Target, a DUF4878 domain-containing protein from Puia: MIKKFLLPATLLLLAACNNSQSFKKAEDAQDAGREFIRASLDGNYEKASFYLYPDSTNKMMFAKWKKDYDNMNPNEKQKYKDADILVFDSHPVNDSVASFTYANSYKKDTTTIRIMRVNGDWLVDLKEILNNRH

Starting nanobody: DVQLVESGGGSVQAGGSLRLSCAASGRNLSDLIIAWFRQAPGKEREFVVAIDWSEGETSYADSVKGRFTISVDNAKDTVYLQMNSLKPEDTAVYYCAAFDASWNFLGSEAYWGLGTQVTVSS

Backbone model:
Amino acid sequence: MIKKFLLPATLLLLAACNNSQSFKKAEDAQDAGREFIRASLDGNYEKASFYLYPDSTNKMMFAKWKKDYDNMNPNEKQKYKDADILVFDSHPVNDSVASFTYANSYKKDTTTIRIMRVNGDWLVDLKEILNNRH
Amino acid sequence: DVQLVESGGGSVQAGGSLRLSCAASGRNLSDLIIAWFRQAPGKEREFVVAIDWSEGETSYADSVKGRFTISVDNAKDTVYLQMNSLKPEDTAVYYCAAFDASWNFLGSEAYWGLGTQVTVSS
Repeated sequence: MIKKFLLPATLLLLAACNNSQSFKKAEDAQDAGREFIRASLDGNYEKASFYLYPDSTNKMMFAKWKKDYDNMNPNEKQKYKDADILVFDSHPVNDSVASFTYANSYKKDTTTIRIMRVNGDWLVDLKEILNNRH
Repeated sequence: DVQLVESGGGSVQAGGSLRLSCAASGRNLSDLIIAWFRQAPGKEREFVVAIDWSEGETSYADSVKGRFTISVDNAKDTVYLQMNSLKPEDTAVYYCAAFDASWNFLGSEAYWGLGTQVTVSS
């Protein structure tokens, strides 16, 4: 349901900020990882952002990914939307941090992210991706 | 591929300054996020600072905010980390890393330098 569609998609997003977004909090770290990745593959960056740990570095990395996705042709977007999430490992590092290693079935590159528990919420920390270099 | 070479490490007394350099070479450097990480003996590698090469936006860890400044010199393809008011707890190997986030964010590549030692004596 479009709340108000009088403007380009960018401004629609701003106007839709007062919409009733009721994304469910992640039940555990694996759930947070899966929800973040699925939303990202689907191009639902509002939902993906809900699961993102909101420090300035994560926001910077996420914004660059969103920009690249927005420039992607529709056929490529559909391949990501159709991709499955392949989980290779998900384990606690401690009570507040988990490691989550995955790939999508389209590109199959393995990526490790951290999932942080902040005020009872499990949220994705993208900075660990910088440690994935082979 | 991107290659990163750090330099400028060394020993300094507490309160002193050092400037680290990260010389980058490769394709499309302006598409990168460049970050500094550091690792002290027996500790996990920790984030220090990042900069979006093209946009110039920066993000600092709270522990270094106000003391460290990151910048890009496009003419030299080099990223600098100016470290002022150094403390013994800043002692670590400092690594320059580059993050190529061109849409392949779910399998993003990170490029790392070999690191440069910074030692701060009390």

The site combined a helical face of the target, including Thr57, Met60, Met61, Lys64 and Trp65, with a loop around Ile129 and Leu130. The nanobody's three binding loops (CDR1–3) lay against the helices, while CDR3 and the framework met the target loop. Numbering is sequential along each chain, not by antibody convention.

All structures and effects were computed, not measured, with each effect resting on a prediction model's score for the interface. Each mutant was built on and compared with the template, the best design so far, which it replaced only where stated.

## Mutant 1: Asp52Ala/Glu55Asp/Tyr111Asn

CDR2's Asp52 touched target Met60 and formed a salt bridge with Lys64, whereas Glu55 and CDR3's Tyr111 had no steady partners. Predicted binding was weaker, and no reliable pose emerged. Losing the salt bridge may have contributed.

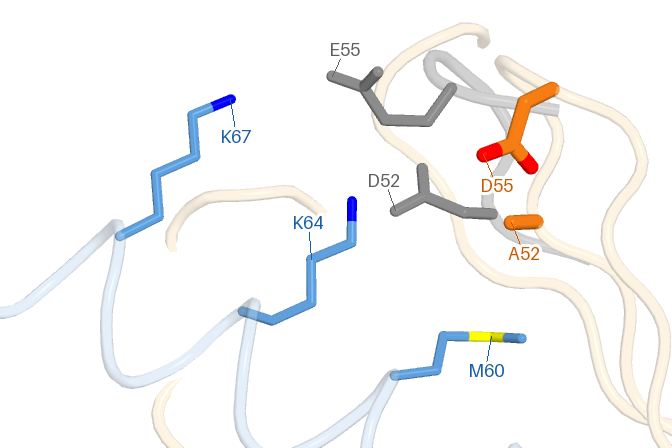
Asp52Ala/Glu55Asp near target Met60, Lys64 and Lys67, with old side chains gray, new ones orange and target residues blue. These views use one predicted model apiece and draw its polar contacts as dashes; only those that persist from model to model count as bonds in the text.

## Mutant 2: Ser108Val

Ser108 in CDR3 only grazed target Trp65, Thr111 and Ile129. The score was essentially unchanged. Valine found no steady partner, suggesting that its added hydrophobic surface went unused.

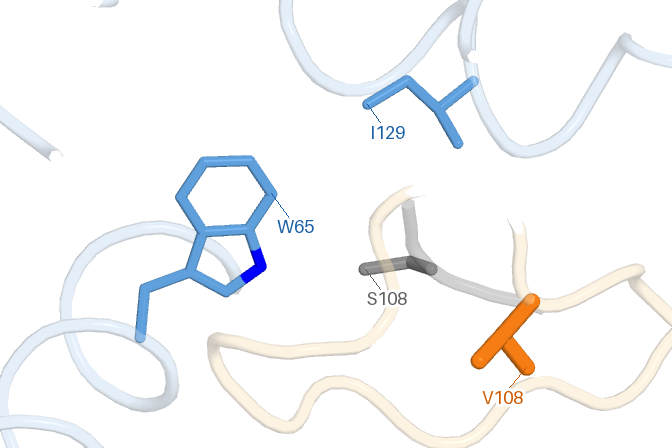
Ser108Val near target Trp65 and Ile129.

## Mutant 3: Leu32Phe/Phe105Ile/Leu106Val

CDR1's Leu32 brushed target Lys64. In CDR3, Phe105 rested against target Ser40 and Trp65, and Leu106 against Ile37, Leu41 and Tyr102. The mutant was inferior by the score. Phe32 remained marginal and Ile105 gained contacts, but Val106 lost leucine's packing, perhaps through its shorter reach.

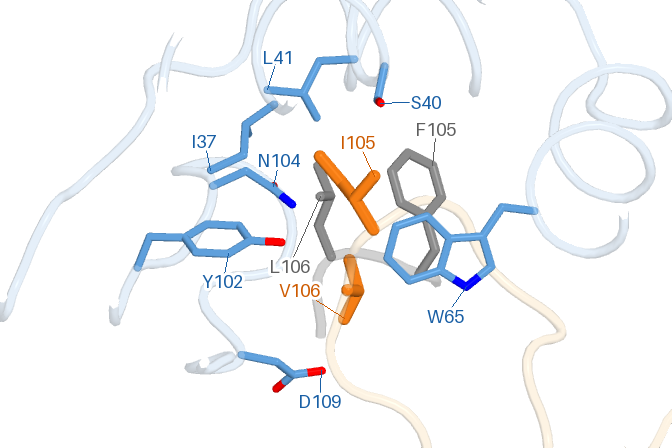
Phe105Ile/Leu106Val near target Ile37, Ser40, Leu41 and Trp65.

## Mutant 4: Ser54Tyr/Thr58Lys/Ser59Ala

Within CDR2, Ser54 and Thr58 scarcely met the target, while Ser59 hydrogen-bonded to target Ser56 and Thr57. The result was a predicted loss. Tyr54 and Lys58 found no steady partners, and Ala59 kept the packing without the hydrogen bonds, making the missing hydroxyl a plausible cause.

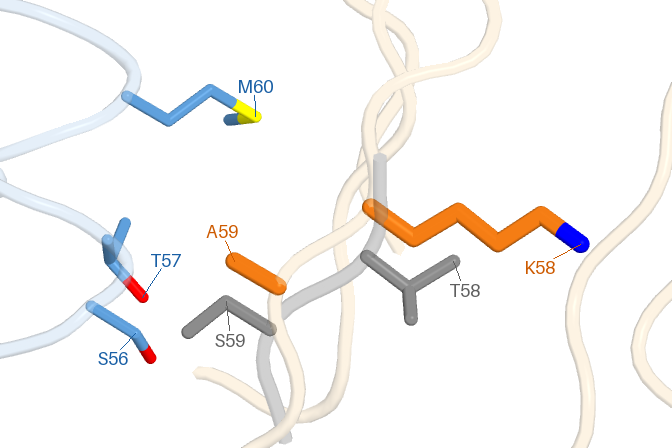
Thr58Lys/Ser59Ala near target Ser56, Thr57 and Met60.

## Mutant 5: Ile33Glu/Glu57Tyr/Thr58Met

CDR1's Ile33 lay against target Met60, Met61 and Lys64. CDR2's Glu57 touched Met60, which Thr58 only skimmed. The changes were expected to hurt. The pose shifted, leaving Tyr57 and Met58 without steady partners. Glu33 paired with target Lys64 and Lys67 but left the methionines and approached the like-charged Asp68, probably a poor exchange.

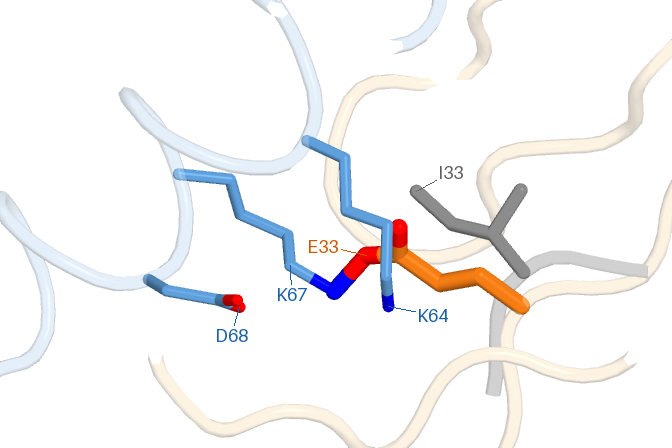
Ile33Glu near target Lys64, Lys67 and Asp68, with the old binder superimposed on the new pose.

## Mutant 6: Phe99His

Phe99 in CDR3 contacted target Met61, Trp65, Ile129 and Leu130. Histidine was predicted to strengthen binding, and this mutant became the template. His99 retained only Leu130, while framework Phe37 and Arg45 added contacts with target Asn131. The smaller, more polar ring may have let the framework settle, though the contacts did not clearly explain the gain.

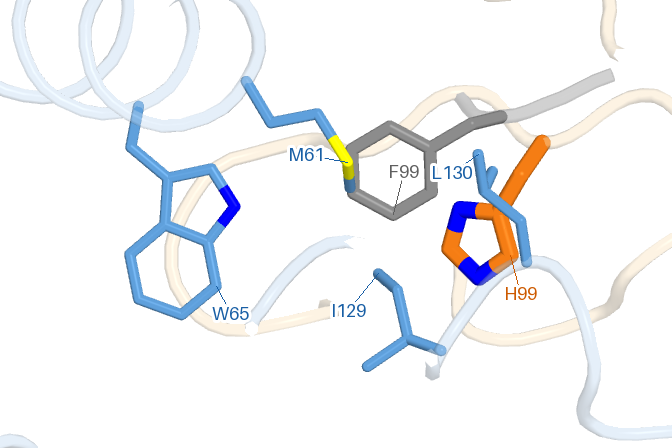
Phe99His near target Met61, Trp65, Ile129 and Leu130.

## Mutant 7: Ala110Glu

CDR3's Ala110 sat at the fringe of target Leu130, Asn132 and His134. Predicted binding weakened. Glu110 made only glancing contacts, and its neighbor Glu109 lost target His134. An unpaired charge beside the hydrophobic part of this loop was probably unfavorable.

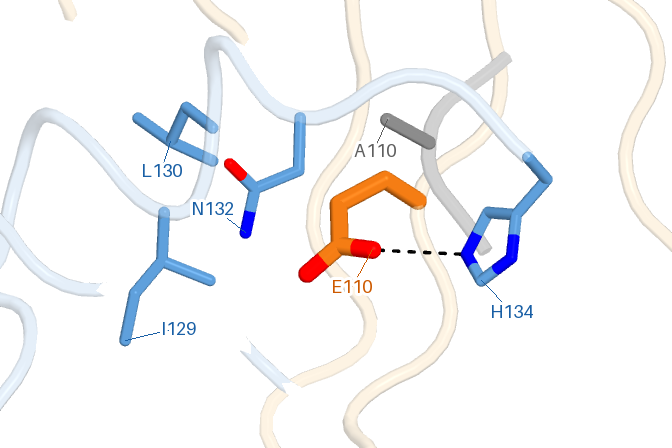
Ala110Glu near target Ile129, Leu130, Asn132 and His134.

## Mutant 8: Glu57Thr/Trp103Phe/Leu106Phe

Glu57 touched target Met60. CDR3's Trp103 nestled among target Leu41, Trp65, Asp68, Tyr69, Met72 and Tyr80, hydrogen-bonding to Tyr45, while Leu106 now met Tyr80 and Lys107. The score stayed about level. Thr57 loosened from Met60 and Phe103 made fewer contacts, but Phe106 reached target Met61, Trp65, Leu126 and Ile129, possibly compensating.

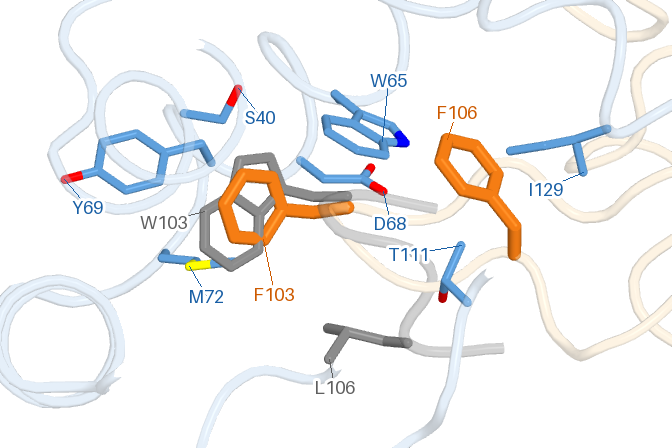
Trp103Phe/Leu106Phe near target Trp65, Tyr69, Met72 and Ile129.

## Mutant 9: Glu55Arg/Glu57Asp/Ala97Tyr

Glu55 grazed target Lys67, Glu57 touched Met60, and Ala97 at the base of CDR3 had no steady partner. Predicted binding was far weaker, with no dependable pose. Arginine near target Lys67 could have been repulsive, but no single change could be blamed.

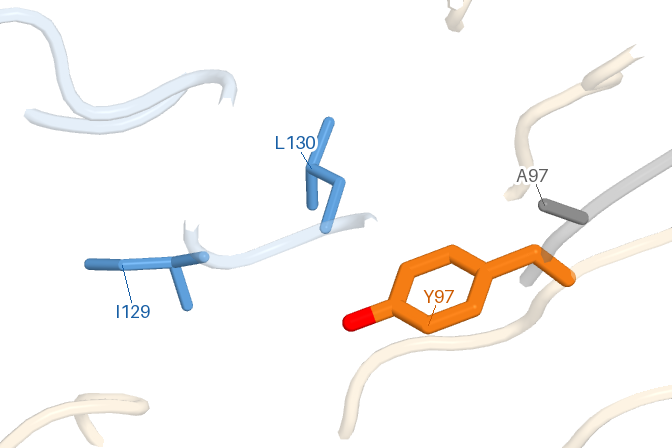
Ala97Tyr near target Ile129 and Leu130.

## Mutant 10: Trp103Phe

Trp103 occupied the largely aromatic pocket around target Trp65, Tyr69 and Tyr80. Its replacement was neutral by the score. Phenylalanine preserved the packing and a backbone hydrogen bond to target Asp68, so the lost bond to Tyr45 appeared dispensable.

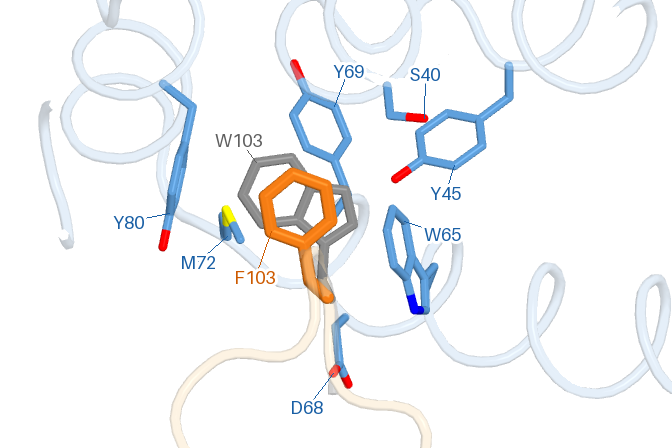
Trp103Phe near target Tyr45, Trp65, Asp68, Tyr69 and Tyr80.

## Mutant 11: Glu55Asp/Ser59Asn/Leu106Phe

Glu55 skimmed target Lys67, Ser59 bonded to Ser56 and Thr57, and Leu106 touched Tyr80 and Lys107. A large predicted loss followed. Asp55 had no steady partner, and Phe106 moved to target Ile37, Leu41, Tyr102 and Asn104. Asn59 lost serine's hydrogen bonds, the likelier cause given that mutant 8 had tolerated Phe106.

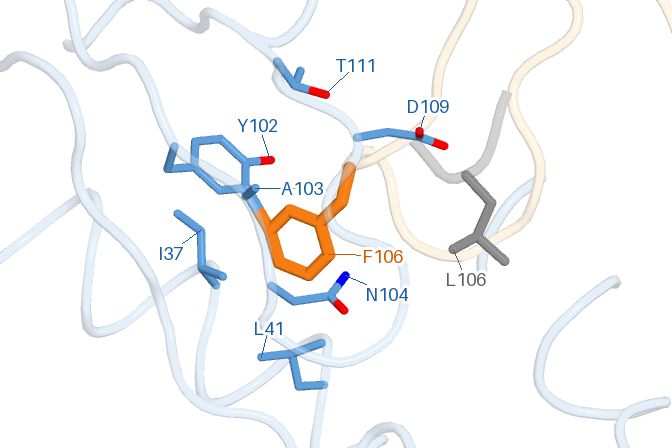
Leu106Phe near target Ile37, Leu41 and Tyr102, with the old binder superimposed on the new pose.

## Mutant 12: Asp52Glu/Ser59Val/Leu106Pro

Asp52 by now only brushed target Met60 and Lys64; Ser59 and Leu106 had the partners just described. This mutant was far inferior by the score and could not be placed reliably. Valine removed the hydroxyl and proline may have distorted CDR3, but their effects were inseparable.

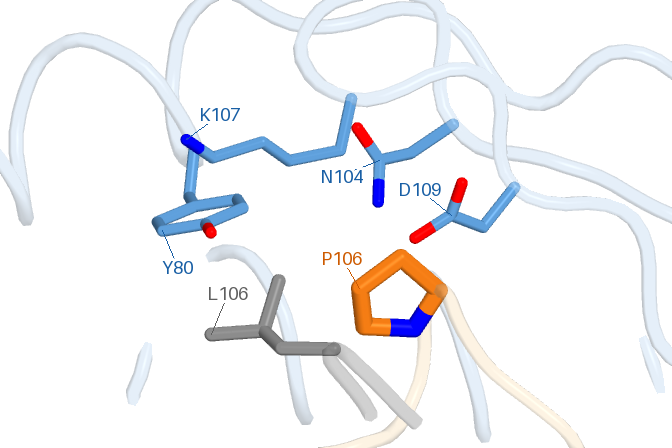
Leu106Pro near target Tyr80 and Lys107, with the mutant superimposed on the template's pose.

## Mutant 13: Ala97Tyr/Trp103Leu/Asn104Val

In CDR3, Ala97 lacked a steady partner, Trp103 filled the aromatic pocket, and Asn104 hydrogen-bonded to target Tyr102. The changes were expected to help, and the mutant became the template. In a shifted pose, Leu103 had no steady contact, Val104 met target Ile129, and Tyr97 bonded to that residue's backbone. Framework Arg45 formed a salt bridge with target Glu128, and CDR3's Ser102 bonded to target Asp68. The gain probably reflected this rearrangement as a whole.

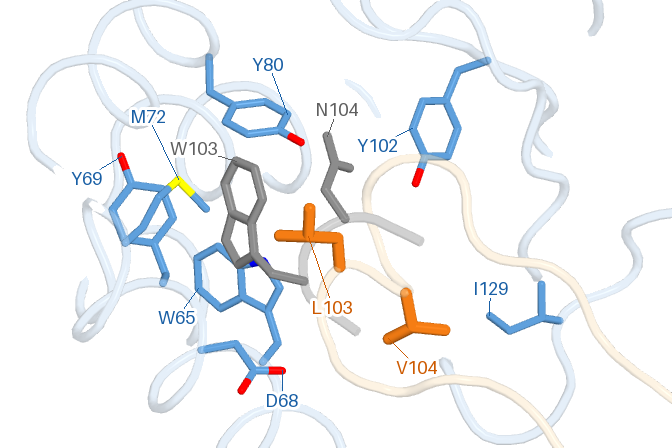
Trp103Leu/Asn104Val near target Trp65, Tyr80, Tyr102 and Ile129.

## Mutant 14: Ser54Glu/Leu103Phe/Leu106Phe

Ser54 grazed target Lys64, Leu103 was unengaged, and Leu106 lay against target Leu41 and Tyr80. Predicted binding was stronger, making this the next template. Glu54 stayed peripheral, Phe106 touched target Lys107, and Phe103 reached Phe36, Thr111 and Leu126. The nanobody's Val104 moved to target Ser40 and Leu41. Fuller hydrophobic packing was a likely reason, although no change was isolated.

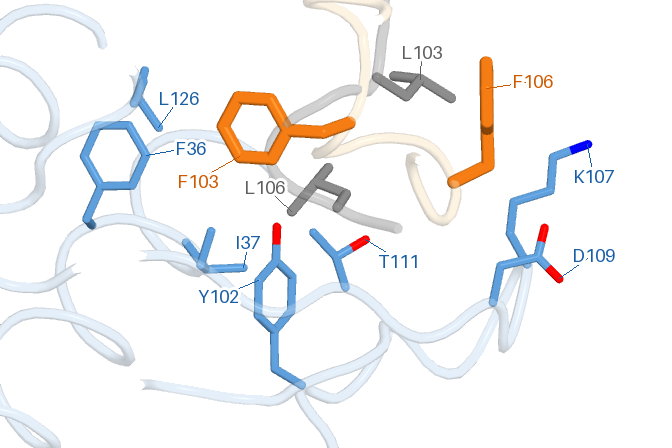
Leu103Phe/Leu106Phe near target Phe36, Lys107, Thr111 and Leu126, with the old binder superimposed on the new pose.

## Mutant 15: Tyr97Trp/Phe105Val/Gly107Pro

Tyr97 touched target Glu128 and bonded to the Ile129 backbone. Phe105 now held the pocket of target Trp65, Tyr69, Met72 and Tyr80, while Gly107 skimmed Asp109 through Thr111. The changes were predicted to weaken binding greatly. Pro107 met target Lys107 and Asp109, but Trp97 traded tyrosine's partners for Met61, Val105 lost Met72, and Arg45's salt bridge disappeared. Several anchors had apparently loosened together.

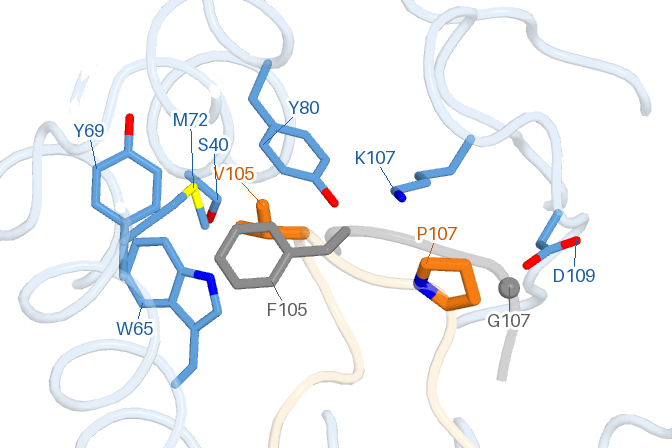
Phe105Val/Gly107Pro near target Trp65, Met72, Tyr80 and Lys107.

## Mutant 16: Ser59Asp

Ser59 still hydrogen-bonded to target Ser56 and Thr57. This single change brought a large predicted loss. Aspartate kept the Thr57 bonds but lost the one to Ser56 and approached target Asp55, suggesting charge repulsion. The nanobody's Glu55 also lost its salt bridge to target Lys67.

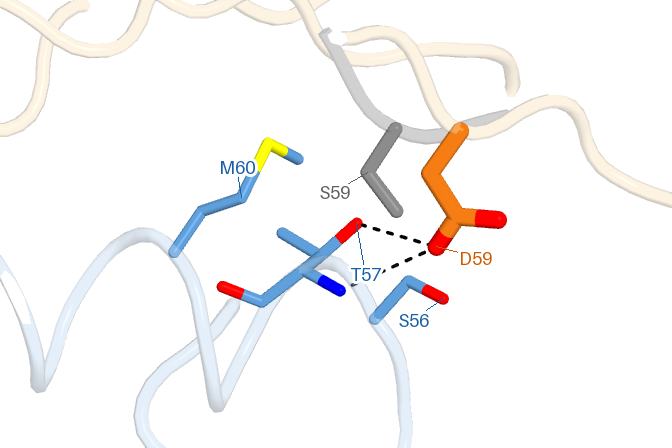
Ser59Asp near target Ser56, Thr57 and Met60.

## Mutant 17: Glu55Tyr/Glu57Asn/Ser102Tyr

Glu55 paired with target Lys67, Glu57 touched Met60, and Ser102 hydrogen-bonded to Asp68. Predicted binding was much weaker. Both tyrosines replaced polar bonds with simple packing, and Asn57 scarcely reached Met60. The pose shifted and Arg45 parted from target Glu128, suggesting that added bulk could not replace matched polar partners.

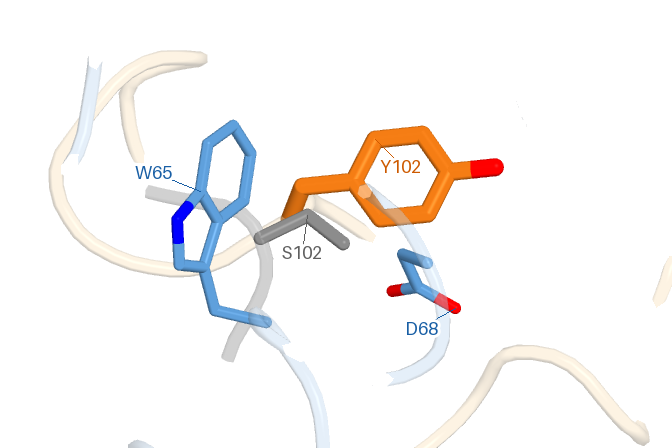
Ser102Tyr near target Trp65 and Asp68.

## The resulting design

The best design overall was mutant 14: DVQLVESGGGSVQAGGSLRLSCAASGRNLSDLIIAWFRQAPGKEREFVVAIDWEEGETSYADSVKGRFTISVDNAKDTVYLQMNSLKPEDTAVYYCYAHDASFVFFGSEAYWGLGTQVTVSS

It differed from the start by Ser54Glu/Ala97Tyr/Phe99His/Trp103Phe/Asn104Val/Leu106Phe. Its predicted binding was far stronger, and its interface was modelled with confidence.

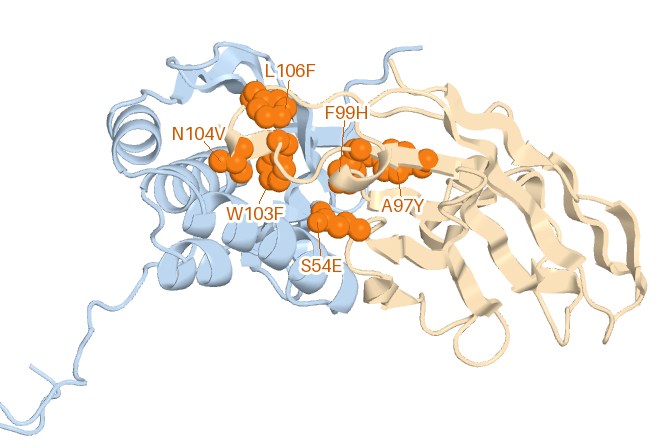
The final complex, with the target pale blue, the nanobody pale orange and side chains that differ from the start as orange spheres.

The predictions favored a hydrophobic CDR3 tip: Phe103 against target Phe36 and Leu126, Val104 against Leu41 and Trp65, and Phe105 in the Trp65, Tyr69, Met72 and Tyr80 pocket. Nearby, nonpolar Ile33 covered the target's Met60 and Met61, and histidine was preferred to phenylalanine at 99 when tested alone.

Around this core, the favored design placed matched polar partners. Its Asp52 and Glu55 faced target Lys64 and Lys67, Arg45 faced Glu128, Glu109 faced Arg133, and Tyr97 and Ser102 bonded to the Ile129 backbone and Asp68. A small, neutral hydroxyl suited position 59, where every mutant lacking serine scored worse.

The predictions argued most directly against acidic side chains at 59 and 110. With less certainty, because the changes came in groups, they also disfavored charge at 33, proline at 106 or 107, and trading the polar partners for bulk.